Client: A phenylalanine on a helix of DNA damage-inducible protein I sits beside a run of acidic residues, and my nanobody faces that site.

The target is MFVELIYDKRNFAGLPGARETILNELTKRMQRIFPEAEVRVKPMMTLPAINTDASKHEKELISRTVQEMFEEADMWLTEE

The starting binder is DVQLVESGGGLVQAGGSLRLSCAASGFLLRISTMYWGRQAPGKGREWVSDIFEVLGRIYYASSVKGRFTISRDNAKNTLYLQMNNLKPEDTALYYCVKTSRRYGEAYDVWGQGTQVTVSS

Consultant: That is target Phe70, with Glu71, Glu72 and Asp74 nearby. Every structure and binding effect here is computed, not measured. Numbering runs sequentially along each chain, without an antibody scheme.

Client: Each trial modifies the parent sequence, the best design so far. Trial 1 makes F52T and R57Q in CDR2. Binder Phe52 rests against target Gln67 and Phe70, and Arg57 hydrogen-bonds to target Ser63.

Consultant: The pair is far inferior by the score, with no reliable placement on the target. Losing the ring may cost packing, but the replacements aren't separated.

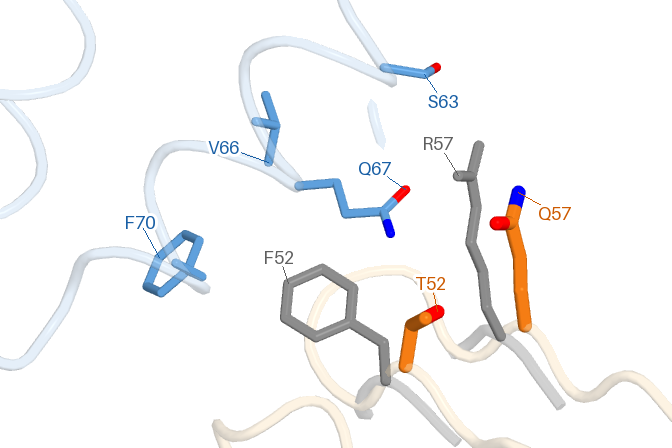
F52T and R57Q, with old side chains gray, new ones orange, and target Ser63, Val66, Gln67 and Phe70 blue. Dashes in these pictures mark polar contacts in a single prediction; only those that persist from model to model count as bonds in the text.

Client: Trial 2 combines R57G with Y103W in CDR3, where Tyr103 touches target Met75.

Consultant: This is predicted to weaken binding greatly. The docking is too uncertain to show which replacement is responsible.

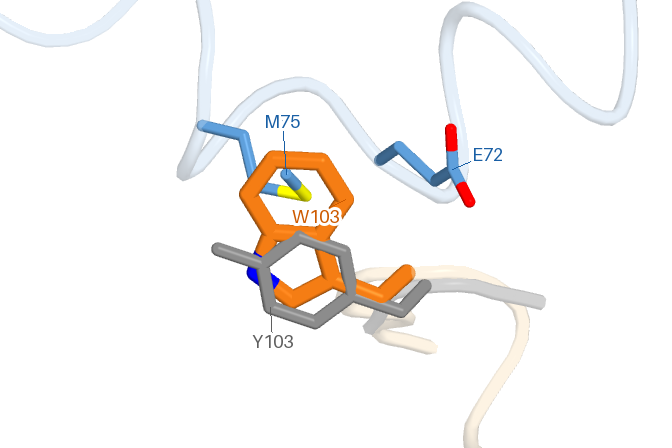
Y103W beside target Glu72 and Met75.

Client: Trial 3 is R30L in CDR1. Arg30 lies against target Asn11 and hydrogen-bonds to the backbone there and at Ala13.

Consultant: It is inferior by the score. Leucine still touches Asn11, but its side chain cannot form hydrogen bonds, which probably explains the loss.

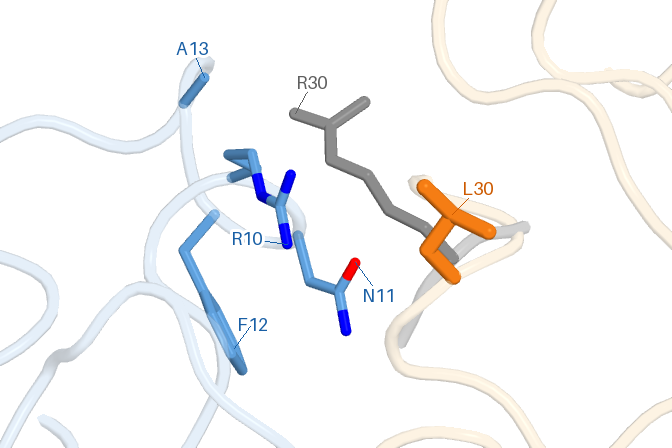
R30L near target Asn11, Phe12 and Ala13.

Client: What about trial 4, F52Y, which adds a hydroxyl to the ring against target Gln67 and Phe70?

Consultant: Predicted binding weakens sharply, and no dependable complex emerges. The hydroxyl may be hard to accommodate in a snug, largely nonpolar contact.

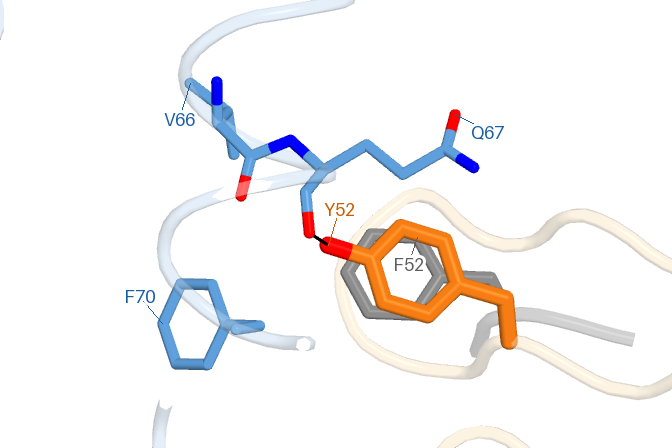
F52Y with target Val66, Gln67 and Phe70.

Client: And trial 5, F52W, at that same contact?

Consultant: Tryptophan is inferior by the score, though less severely than tyrosine. Its placement is uncertain, but aromatic character alone seems insufficient, so shape probably matters.

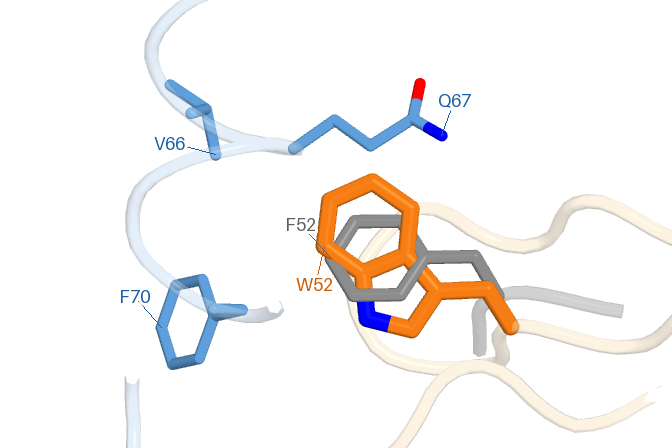
F52W with target Val66, Gln67 and Phe70.

Client: Trial 6 makes L55N and G104R. Leu55 in CDR2 nestles against target Ile50, Ser63 and Val66, while the backbone of Gly104 in CDR3 hydrogen-bonds to target Glu72.

Consultant: Together they are far inferior by the score, leaving the arrangement unresolved. Polar asparagine may suit that mostly greasy patch poorly.

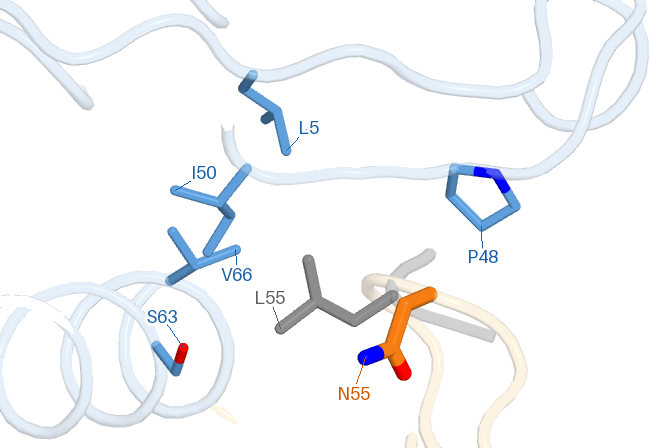
L55N laid onto the earlier design's pose, near target Ile50, Ser63 and Val66.

Client: Trial 7 pairs V54A with R101K. Val54 in CDR2 touches target Phe70. Arg101 in CDR3 lies along target Glu71 and Glu72, with a backbone-to-backbone hydrogen bond to Glu71.

Consultant: They are predicted to weaken binding greatly, and the new contacts can't be trusted. Lysine keeps the charge whereas alanine gives up nonpolar surface, but either could be responsible.

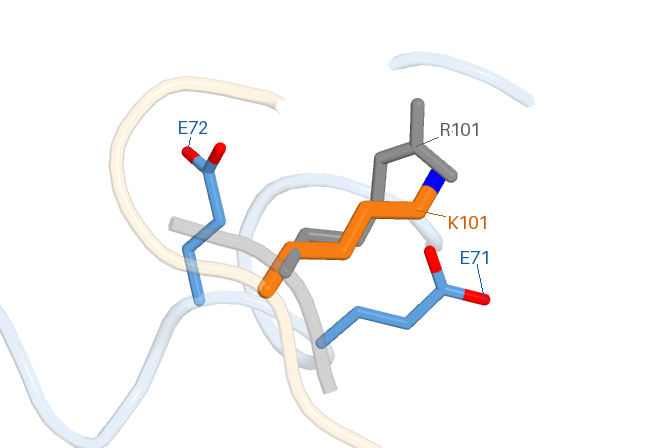
R101K beside target Glu71 and Glu72.

Client: Trial 8 makes I31L and L55F. Ile31 in CDR1 contacts target Asn11 and Phe12, and Leu55 occupies the patch around target Val66.

Consultant: The result is far inferior by the score, without a credible binding orientation. Both replacements stay hydrophobic, which suggests a shape mismatch at one position or both.

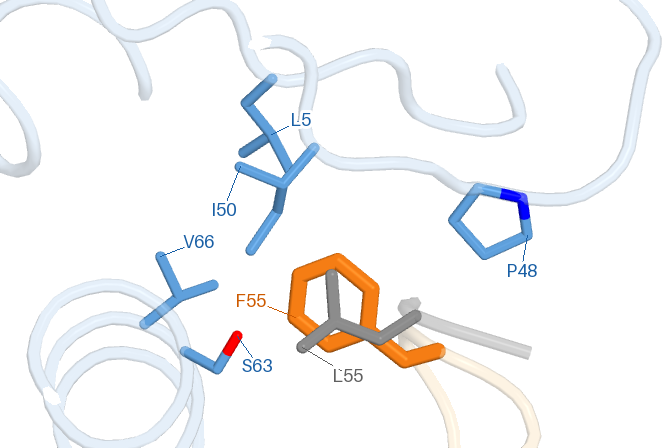
L55F near target Ile50, Ser63 and Val66.

Client: Trial 9 brings I31Y and F52N, at the residues touching target Phe12 and Phe70, respectively.

Consultant: Modelled binding is much weaker, and the geometry is unsettled. Tyrosine could crowd its neighbors, and asparagine could forfeit the ring's packing.

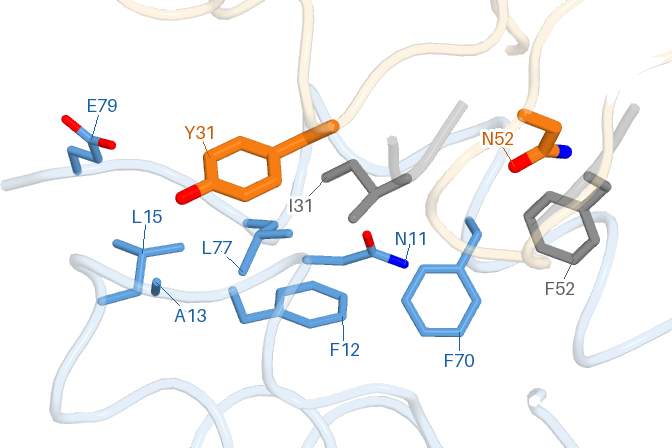
I31Y and F52N amid target Phe12, Leu15, Phe70 and Leu77.

Client: Trial 10 is G104R alone, where the backbone bonds to target Glu72.

Consultant: It is about level by the score and isn't kept. Arginine only grazes Glu72, while binder Arg101 gains a possibly compensating salt bridge to target Glu68. This points toward L55N as the trouble in trial 6.

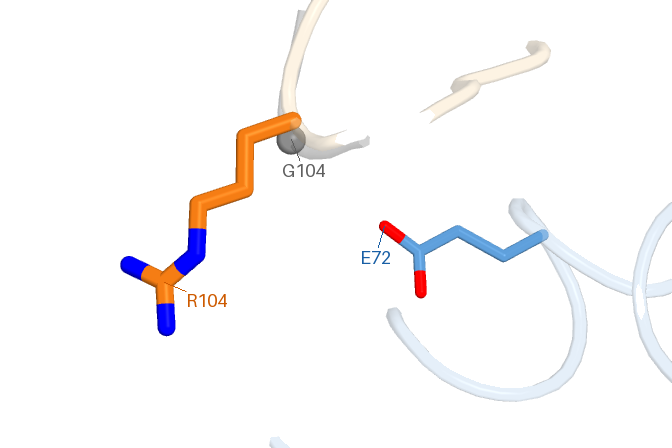
G104R beside target Glu72.

Client: Trial 11, Y103R, replaces the ring resting on target Met75.

Consultant: Predicted binding is essentially unchanged, so the parent sequence stays. Arginine hardly reaches Met75, but binder Phe52 and Val54 pick up target Val66 and Phe12, respectively, perhaps offsetting that.

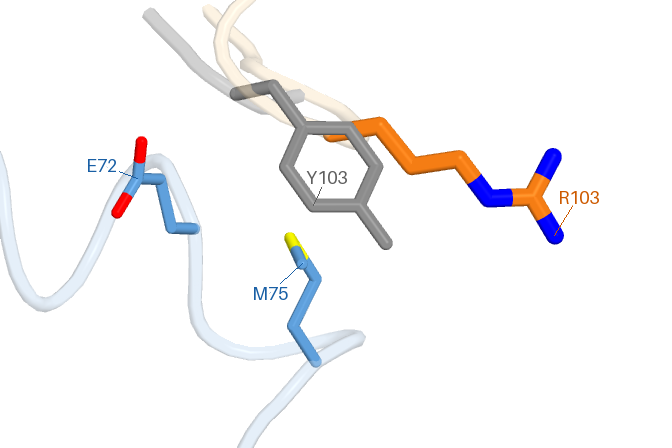
Y103R with target Glu72 and Met75.

Client: Trial 12 makes V54S and G56F in CDR2. Val54 meets target Phe70, and Gly56 just brushes target Pro48.

Consultant: This pair is far inferior by the score and cannot be placed with confidence. Serine may sacrifice hydrophobic contact, or the loop may need glycine's small size and flexibility.

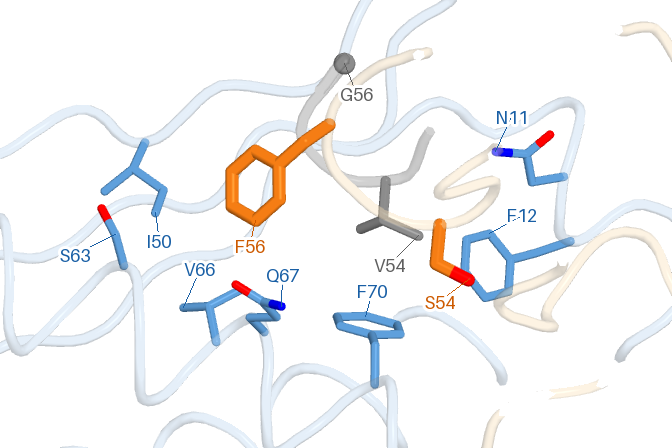
V54S and G56F near target Phe12, Ile50, Val66 and Phe70.

Client: Trial 13 is T99R in CDR3, where Thr99 sits against target Glu71.

Consultant: It is predicted to strengthen binding and becomes the parent sequence. Arg99 still leans on Glu71, binder Thr33 gains packing and a hydrogen bond there, and binder Arg102 reaches target Met75. Positive charge plausibly suits this acidic stretch, although Arg99 shows no salt bridge.

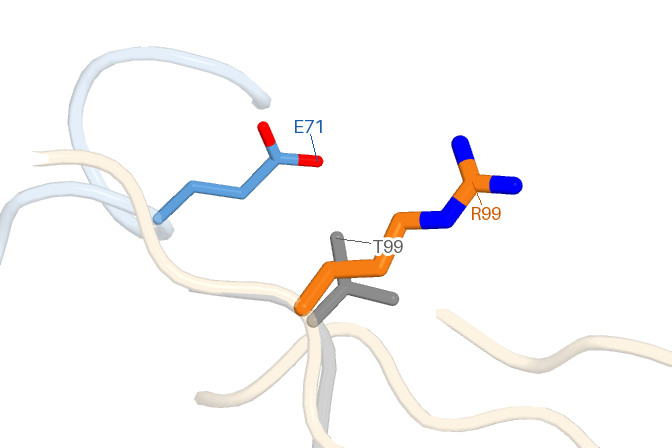
T99R beside target Glu71.

Client: Trial 14 makes T33R and R99Y. Both old residues touch target Glu71, and Thr33 in CDR1 hydrogen-bonds to it and to target Gln67.

Consultant: The combination is superior by the score, and both replacements carry forward. Arg33 forms a salt bridge with Glu71, which binder Tyr99 and Phe52 also contact. Binder Ile31 gains target Leu15 and Leu77, while Leu55 leaves its original patch. Pairing the glutamate's charge while packing around it may be the benefit, though neither replacement is isolated.

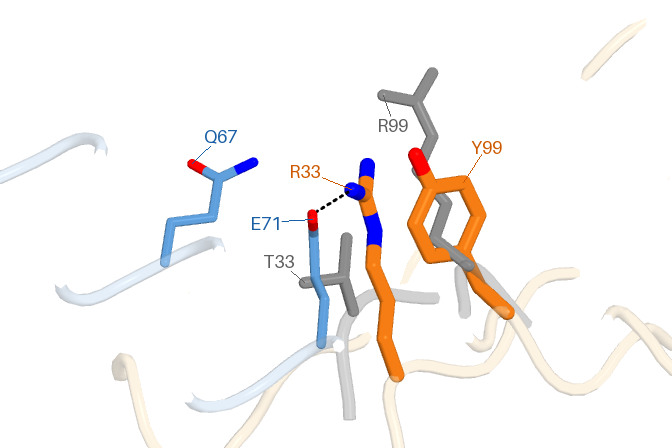
T33R and R99Y with target Gln67 and Glu71.

Client: Trial 15 makes I58T and Y99R. Ile58 in CDR2 has no consistent target contact, and Tyr99 lies against target Glu71.

Consultant: That is predicted to weaken binding. Thr58 makes no lasting contact either, and Arg99 only skims Glu71. Binder Ile31 loses target Leu15, and Ser100 loses a hydrogen bond to target Asp74. Tyrosine may fit better alongside Arg33, but I58T could contribute.

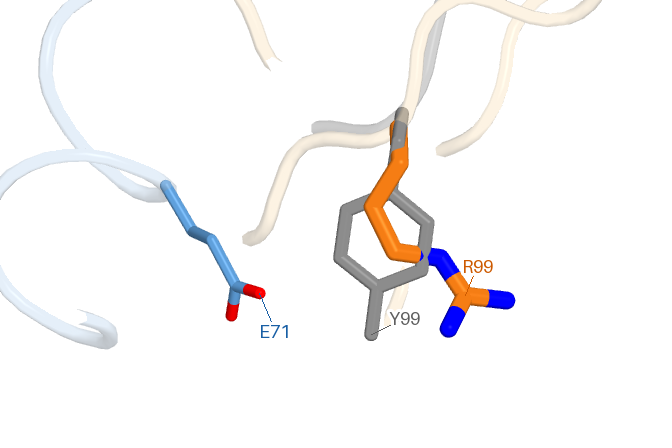
Y99R beside target Glu71.

Client: Trial 16 pairs R30S with R57Q. Arg30 bonds to the backbone of target Asn11 and Ala13, and Arg57 now hydrogen-bonds to target Gln67.

Consultant: Superior by the score, this becomes the parent sequence. Ser30 retains the packing and backbone bond at Asn11, and Gln57 retains the bond to Gln67. Shorter polar side chains seem sufficient, but the contacts don't explain the gain.

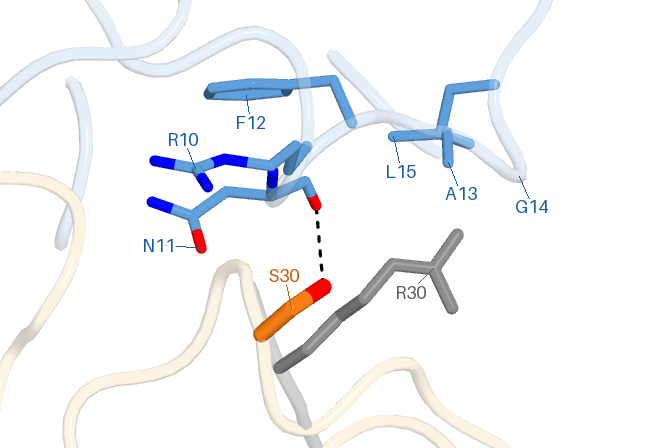
R30S near target Asn11, Phe12 and Ala13.

Client: Trial 17 makes F52V and S100T. Phe52 presses against target Phe70 and Glu71, and Ser100 in CDR3 hydrogen-bonds to target Asp74.

Consultant: Predicted binding weakens greatly. Val52 touches target Gln67 instead, Thr100 scarcely meets Glu71 or Asp74, and binder Gln57 loses its hydrogen bond. Valine is probably too short to replace the ring, though threonine's extra methyl may also interfere.

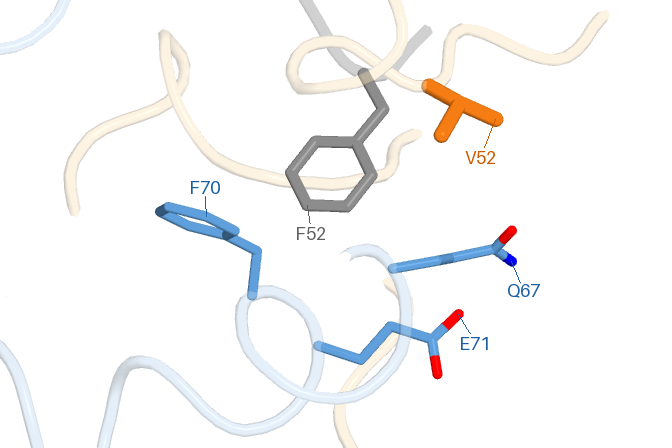
F52V with target Gln67, Phe70 and Glu71.

Client: Which design is best overall?

Consultant: The one from trial 16, carrying R30S, T33R, R57Q and T99Y. It is far superior to the start by the score, with moderate confidence in its predicted interface.

Its sequence is DVQLVESGGGLVQAGGSLRLSCAASGFLLSISRMYWGRQAPGKGREWVSDIFEVLGQIYYASSVKGRFTISRDNAKNTLYLQMNNLKPEDTALYYCVKYSRRYGEAYDVWGQGTQVTVSS

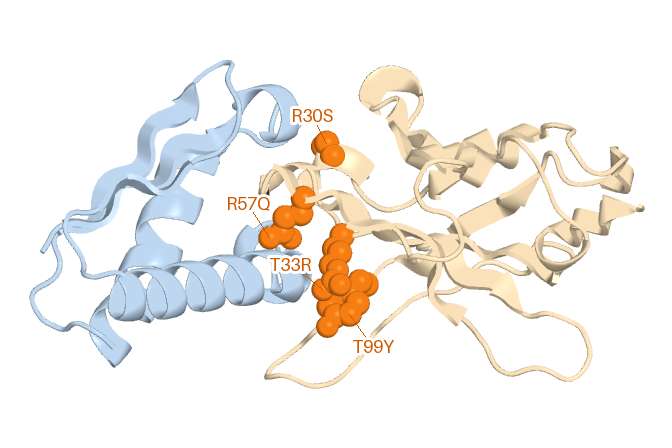
The final complex, with the target pale blue, the binder pale orange and side chains differing from the start as orange spheres.

Client: So what does this target want from a binder?

Consultant: The predictions favor closely fitting hydrophobic side chains over target Phe12, Leu15, Phe70 and Leu77, supplied by binder Leu28, Ile31, Phe52 and Val54. Along the acidic helix, they favor salt bridges from binder Arg33 to target Glu71 and from binder Lys98 to target Asp74, supported by Tyr99's packing, Ser100's hydrogen bond and CDR3 backbone bonds. Binder positions 30 and 57 suit polar hydrogen-bonding residues, while 103 and 104 each tolerate arginine.

They argue against replacing Phe52, even with another aromatic, and against leucine at 30. Changes at binder 31, 54 and 55 also look risky, although that evidence comes only from paired replacements.